Side-chain replacements in a nanobody against a PIN domain-containing protein

The target is a PIN domain-containing protein from Bacteroidota.

Target sequence: MKIDFIADTNFLIYVHEGNELIAPFLEYNFGISFISEVELLGFKNISKSQESKLKELIKDCFLIEWNSKIKEKTIDLRKRYSIKLPDAIIAATSLVYGLPLVTADKGFSKIEELDLILFEI

Starting nanobody binder, numbered sequentially along its chain: QLQLVESGGGLVQAGGSLRLSCTASGSTGPMGWFRQGPGKEREFVAVINSAGDRTYYVDSVKGRFTISRDNAKNTLYLQMNSLKSEDTAVYYCAALLIAGRILRVYWGKGTRVTVSS

Here is the predicted structure of the unmutated complex.
């Protein structure tokens, strides 16, 4: 399977909410960081219905696990930029895989080497 | 700017059928239908990928509605069978396009479907 993009956690939330972004998942293959799975499923008071739907969405993605290359890139990004750890892991995953990052968070644009595709609803 | 124009809406009796069309002013990526019923928020109905070979439907319309597209005509269709009063809504065409590093959704003006009992 060829991965087209890395998605951030918020992109997946928008898709889960049943809005217009469900169509990209029919067109493109998305990779996601393990940290996005943690953020989506590690939600306090998540309902069984929400958890089941999110697990189905995650199954439609290629889940990218933590590894030494992602760790090294994450450390580098955190030294050079003021970014939160989950975002640094997501950006590092995009850079290590050489794939564009799809996000609504313009804050990623400060990371100069990222290949960024922005979306707005 | 991509433009989308819906047609085919109207008044139909419960159990009847309608076919909606949406013509795009140019090529698009995936396309879909959304609807907004009286006093409700706009909701997803069906989506089709750019090639036309993958589809996904909201549960309430599965088996009754069929989405399709004719890329030579830049036209999206929704065949609606076994219509119910709860299908009464304004139906909106939507299209996804990635251009200039922006992923954007374009919307039509809508076409009204009224299902009488």
């Amino acid at each position: 399977m060829k991965i087209d993009f890395i998605a951030d956690t918020n992109f997946l939330i928008y898709v889960h909410e049943g809005n217009e972004l469900i169509a990209p998942f029919l067109e493109y293959n998305f990779g996601i960081s393990f940290i996005s799975e943690v953020e989506l499923l590690g939600f306090k008071n998540i309902s069984k219905s929400q958890e089941s739907k999110l697990k189905e969405l995650i199954k439609d993605c290629f889940l990218i696990e933590w590894n030494s290359k992602i760790k090294e890139k994450t450390i580098d990004l955190r030294k050079r930029y003021s970014i939160k750890l989950p975002d640094a892991i997501i950006a590092a995953t995009s850079l290590v895989y050489g794939l564009p990052l799809v996000t609504a968070d313009k804050g990623f644009s400060k990371i100069e080497e990222l290949d960024l595709i922005l979306f707005e609803i | 700017q991509l433009q989308l124009v819906e047609s085919g809406g109207g008044l139909v009796q419960a159990g009847g059928s309608l076919r909606l069309s949406c013509t795009a002013s140019g090529s698009t990526g995936p396309m879909g239908w959304f609807r907004q019923g009286p006093g409700k928020e706009r909701e997803f109905v069906a989506v089709i990928n750019s090639a036309g070979d993958r589809t996904y439907y909201v549960d309430s319309v599965k088996g009754r509605f069929t989405i399709s597209r004719d890329n030579a005509k830049n036209t999206l269709y929704l065949q609606m069978n076994s219509l119910k009063s709860e299908d009464t809504a304004v139906y909106y065409c939507a299209a996804l396009l990635i251009a200039g590093r922006i992923l954007r959704v374009y919307w039509g003006k809508g076409t009204r479907v009224t299902v009488s009992s």

All structures and binding outcomes here are computed, and none has been checked by experiment.

What does P30I+L96Y do to the starting binder? Predicted affinity falls sharply. Isoleucine keeps the proline's contacts with target A23 and E27 and adds P24. Tyrosine, where leucine met only target P24, also reaches A23 and E20 and hydrogen-bonds to the E20 backbone. These added contacts do not explain the loss, and neither replacement is kept.

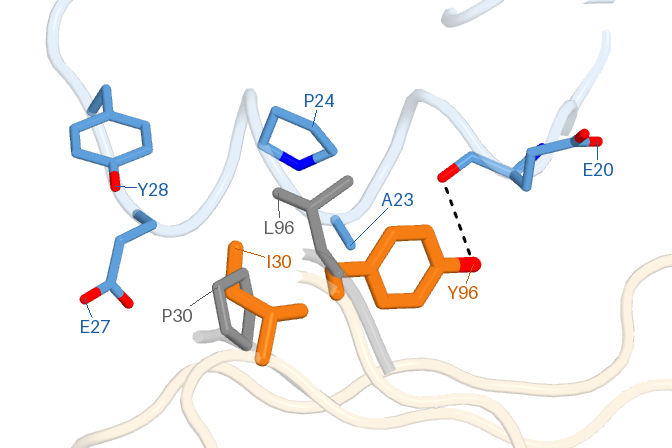
P30I+L96Y near target E20, A23, P24 and E27, with old side chains gray, new ones orange and target residues blue. Throughout, dashed lines are the polar contacts of just the one model drawn; a bond that most other predictions lack is treated as absent in the text.

How does N49W compare with the start? This design is expected to be a weaker binder. Asparagine rests against target L26, and tryptophan extends to E27 as well. However, binder V47 and R54 lose their hold on L26, including a hydrogen bond from R54, which suggests that the large ring displaces useful neighbors.

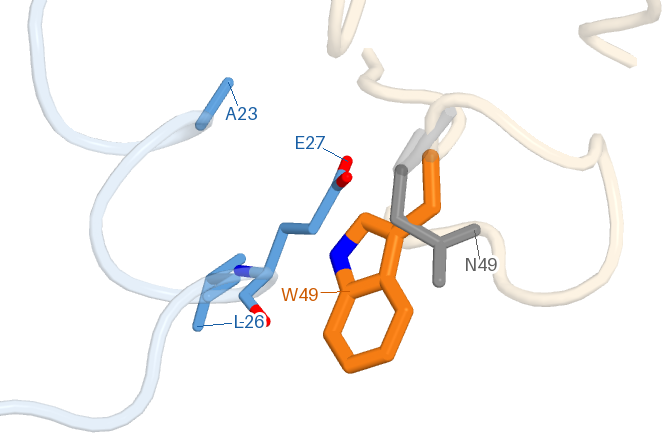
N49W beside target A23, L26 and E27.

What follows from S50K? Predicted affinity is about the same, so the start remains the running best. Lysine gives up the serine's side-chain hydrogen bond to target E27 but preserves the backbone one. The hydroxyl seems dispensable, and the new positive charge forms no salt bridge.

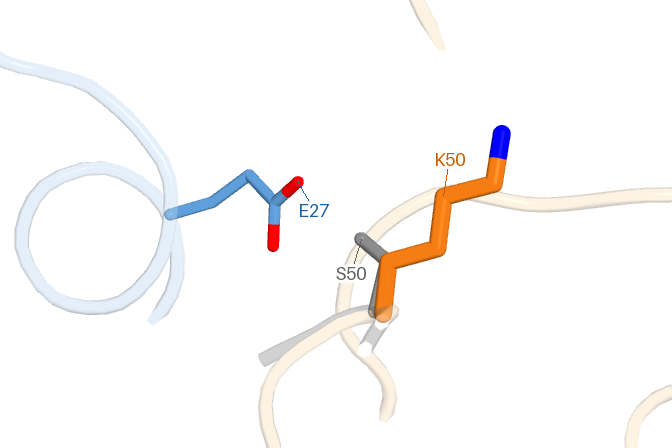
S50K next to target E27.

How does the pair S50N+L103Y fare? The modelled interaction gets weaker. N50 retains only the backbone hydrogen bond to target E27. Y103 keeps the leucine's contacts with target L118 and F119, adds a backbone bond to E120, and touches F11, P24, V102 and I117. Since position 50 tolerates lysine, the bulky tyrosine is the likelier cause, though neither replacement is tested alone.

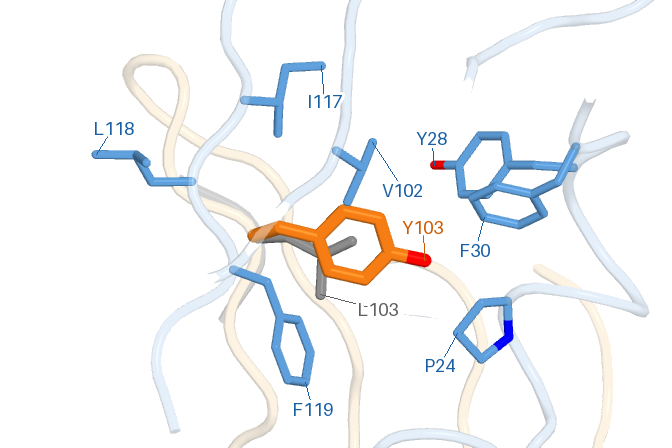
L103Y among target P24, V102, I117, L118 and F119.

What happens with V105N? Predicted affinity rises, and this design becomes the running best. Valine only grazes target E20, whereas asparagine hydrogen-bonds to the backbone of E20 and I22 and lies against L21 and I22. Binder F34 and L96 also gain contact with I22. The amide plausibly helps by pairing with backbone groups that valine cannot bond to.

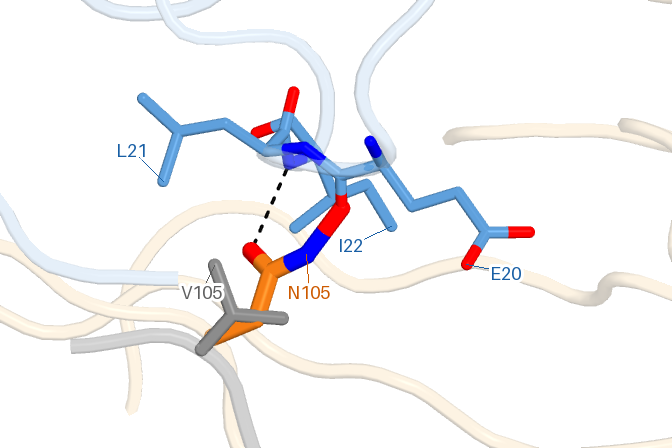
V105N beside target E20, L21 and I22.

With asparagine carried forward, what does N105F do? Predicted affinity holds roughly level, and N105 stays. Phenylalanine trades the amide's hydrogen bonds and neighbors for contact with target A23, which binder P30 and L96 now touch too. Nonpolar contact can apparently stand in for those bonds.

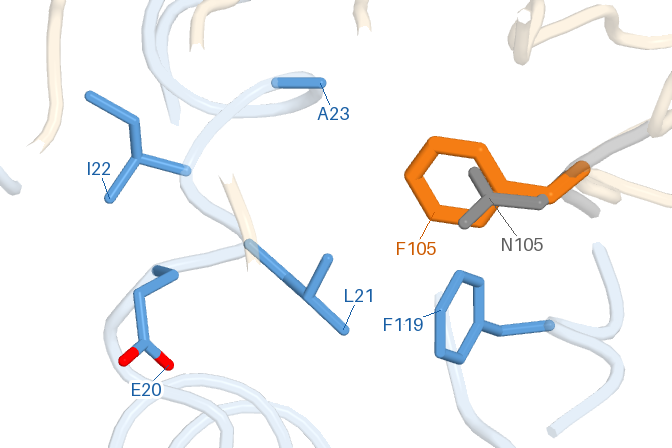
N105F with target E20, L21, I22 and A23.

How does the running best respond to A95Y? It is predicted to bind more weakly. Alanine just brushes target I22, and tyrosine finds no lasting target contact. Meanwhile, I22 shifts from binder F34 and L96 to F44 and Y56, so the extra bulk may be disturbing how the binder sits.

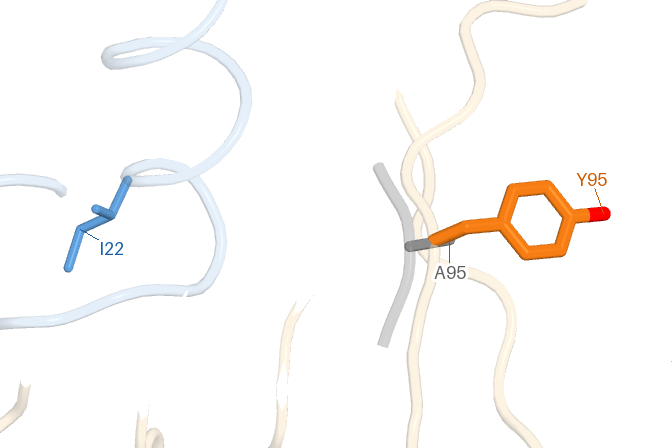
A95Y near target I22.

What is the effect of S50Y? The modelled interaction is about as strong as before, and serine is retained. Like lysine, tyrosine keeps the backbone hydrogen bond to target E27 and loses the side-chain one. Position 50 thus appears to work mainly through its backbone.

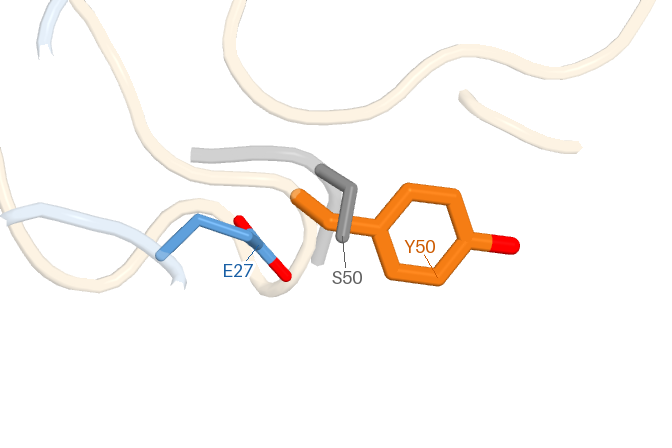
S50Y alongside target E27.

Where does N49K+N105E stand? It is expected to be a much weaker binder. K49 touches target E27 in addition to L26, while binder R54 loses its hydrogen bond to L26. E105 exchanges the asparagine's backbone bonds for a hydrogen bond to target Y14 and lies against E20. Repulsion between the glutamates and disruption of R54 could each contribute, but their shares cannot be separated.

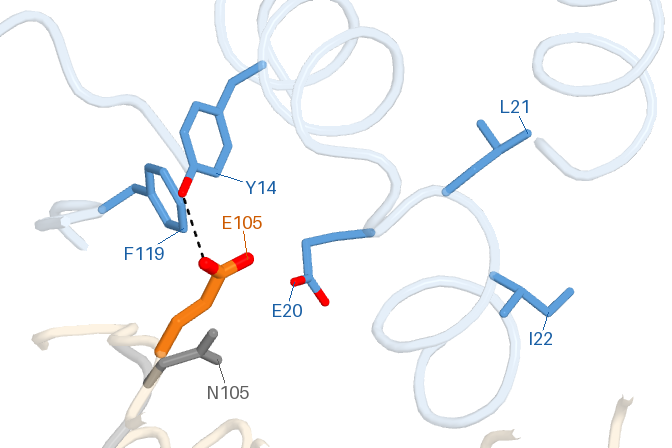
N105E near target Y14, E20, L21 and I22.

What comes of P30L+L96T? Predicted affinity falls steeply. In the running best, P30 meets target E27, and L96 meets I22 and P24. The new design cannot be placed reliably on the target, so there are no new contacts to interpret. It shares the removal of P30 with the first design, which hints that the proline matters.

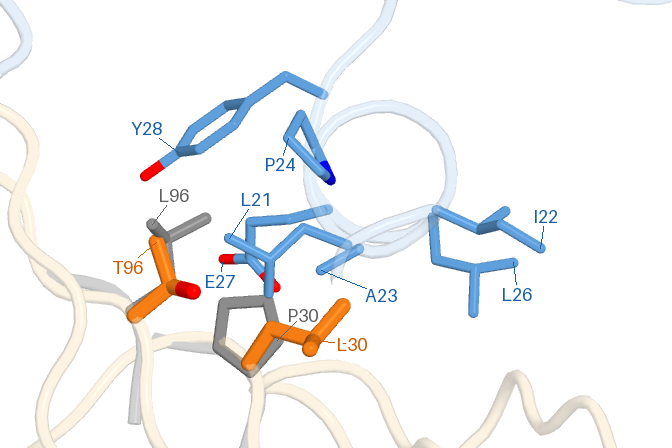
P30L+L96T with target I22, A23, P24 and E27.

What does G100N do to the running best? Predicted affinity is essentially unchanged, and glycine stays. Neither residue makes persistent contact with the target, consistent with a loop position that has room for a modest polar side chain.

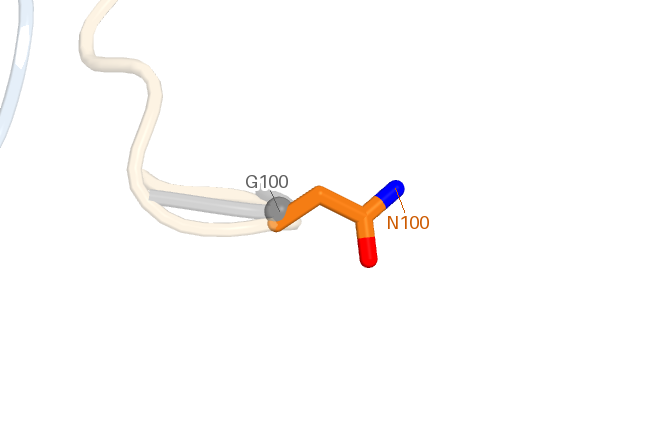
G100N, with no target residue close enough to be drawn.

How does L103T turn out? The design is predicted to bind far more weakly. Leucine sits against target F11 and F119, and its backbone pairs with those of L118 and E120. Threonine retains only the F119 contact, and binder R101 loses a hydrogen bond to target L116. A short polar side chain probably suits this aromatic patch too poorly to hold the loop along the target strand.

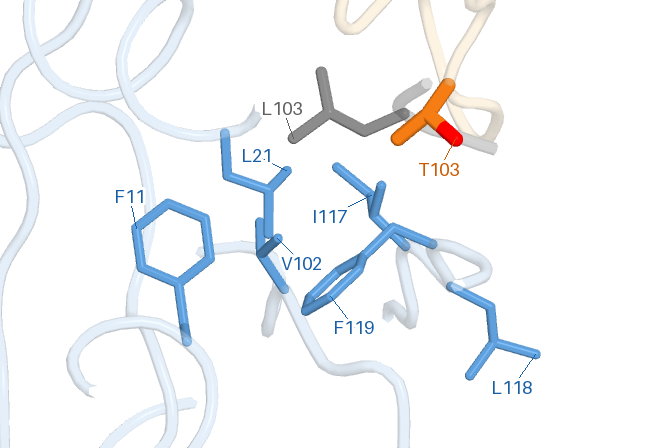
L103T among target F11, I117, L118 and F119.

What is the result of A94F+N105D? The modelled interaction weakens. Position 94 moves its contact from target I22 to A23. Aspartate loses the asparagine's hydrogen bonds and puts a negative charge close to target E20. This echoes the design carrying E105, although the added ring at 94 may also be responsible.

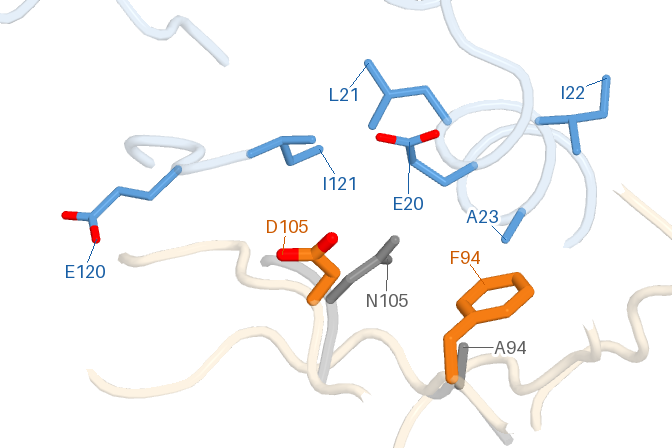
A94F+N105D near target E20, L21, I22 and A23.

How does L103I compare with the running best? Predicted affinity falls, though less than with threonine. Isoleucine preserves the backbone bonds to target L118 and E120 and the contact with F119, but it meets V102 and I117 instead of F11. Hydrophobicity alone seems insufficient, and leucine, which branches farther from the backbone, may simply fit better.

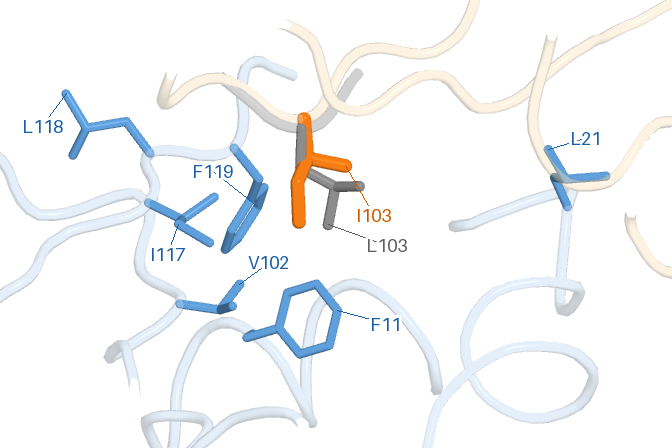
L103I among target F11, V102, I117 and F119.

What does N49S+N105F produce? The design is predicted to bind more tightly and becomes the running best. Serine only skims target L26 and E27, where asparagine pressed against L26. F105 gives up the amide's hydrogen bonds and spreads across target E20, L21, A23 and P24. Because N105F alone makes little difference, the gain appears to need S49, by itself or together with the ring. A smaller residue at 49 may let the binder settle differently.

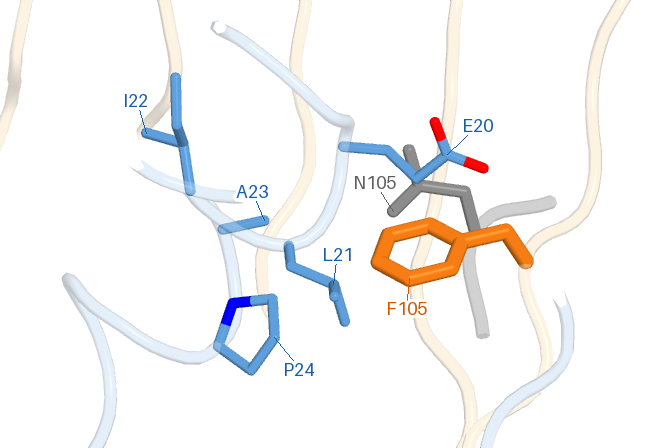
N105F against target E20, L21, A23 and P24.

With S49 and F105 in place, what does R101T do? Predicted affinity hardly moves, and arginine is kept. Threonine loses the salt bridge to target D115 but maintains the backbone hydrogen bond with L118. The charge pair seems to add little, as is common when water competes for such groups.

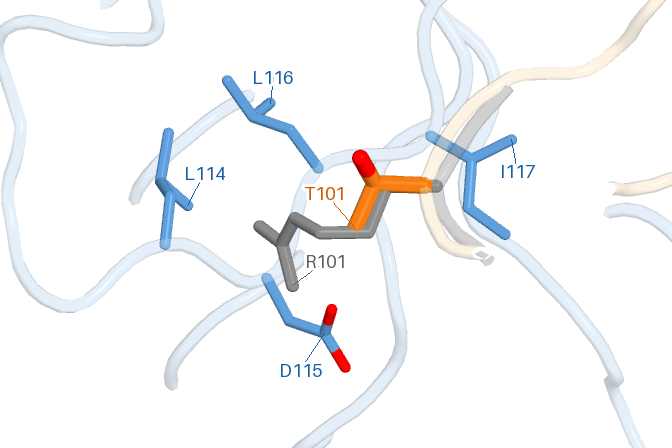
R101T beside target D115, L116 and I117.

And what about R54L? The modelled interaction gets much weaker. Leucine still touches target L26, but its side chain cannot donate the arginine's hydrogen bond to the L26 backbone. Other contacts shift too, with binder F105 leaving target P24. That hydrogen bond looks like an anchor that nonpolar contact does not replace.

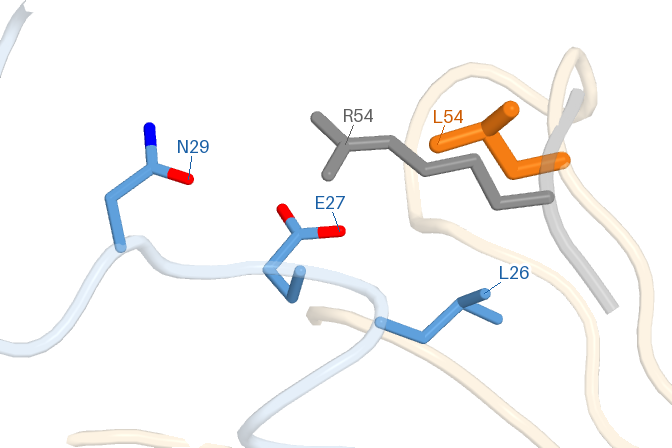
R54L near target L26, E27 and N29.

How does P30V fare? This design is expected to be a far weaker binder. Valine touches target A23 and E27 just as proline does, so the local contacts offer no explanation, although binder F44 and V47 lose target I22. Proline's ring may hold the loop in a suitable shape, which would fit the large predicted loss in every design that replaces it.

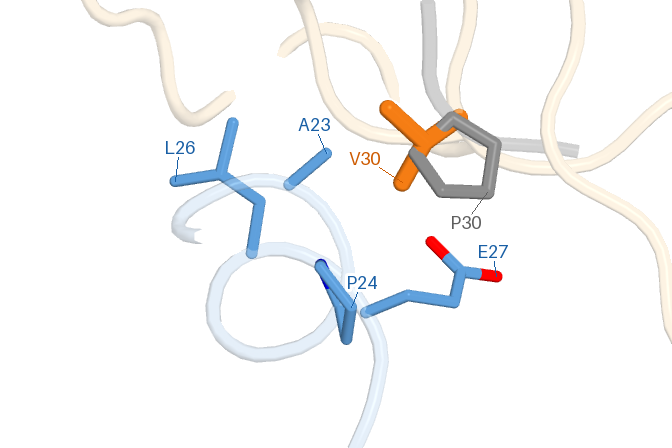
P30V beside target A23, P24, L26 and E27.

What is the effect of L96A? Predicted affinity rises, and the replacement is kept. Leucine leans on target P24, which alanine scarcely reaches. Binder I98 gains contact with target F5 and I117, while F105 loses A23. Trimming the side chain may allow the neighboring loop to lie closer to the target's strands.

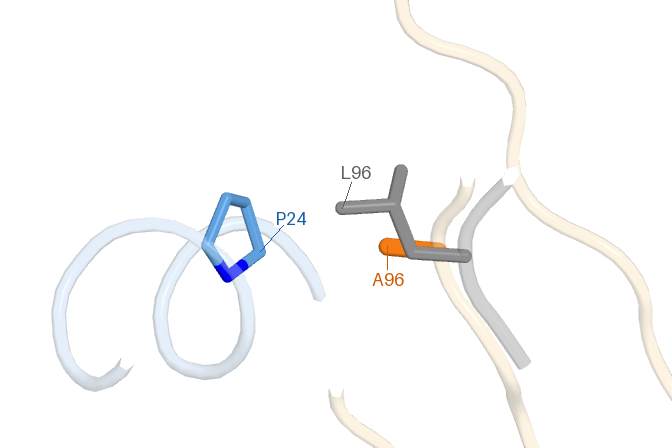
L96A next to target P24.

The best design overall carries N49S+L96A+V105F relative to the start and is predicted to bind far more tightly than the starting binder.

Final sequence: QLQLVESGGGLVQAGGSLRLSCTASGSTGPMGWFRQGPGKEREFVAVISSAGDRTYYVDSVKGRFTISRDNAKNTLYLQMNSLKSEDTAVYYCAAALIAGRILRFYWGKGTRVTVSS

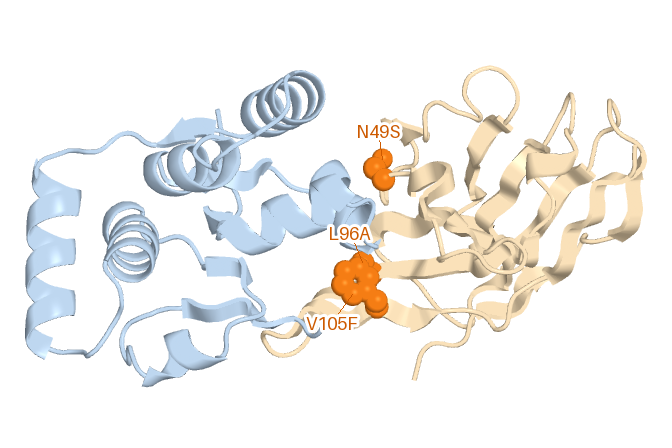
The whole final complex, with the target pale blue, the binder pale orange and side chains that differ from the start as orange spheres.

The predictions favor a binder that covers both the target's helical stretch from E20 to E27 and its strand from D115 to F119. On the helical side, they favor proline at binder position 30 and an arginine at 54 that hydrogen-bonds to the target L26 backbone. Binder F34, F44, V47 and W107 supply surrounding contact, and R42 forms a salt bridge with target E20, though none of these is varied. Along the strand, they favor leucine at 103, with backbone pairing from positions 101 and 103 to target L118 and nonpolar contact from I98.

The predictions also favor small residues at 49 and 96, namely serine and alanine, and an uncharged residue at 105 that reaches the target, such as phenylalanine or asparagine. Positions 50, 100 and 101 tolerate the single replacements tried. They disfavor replacing P30, R54 or L103, adding bulk at 49 or 95, and probably placing an acidic residue at 105 beside target E20. Extra contacts alone are a poor guide to predicted affinity on this surface.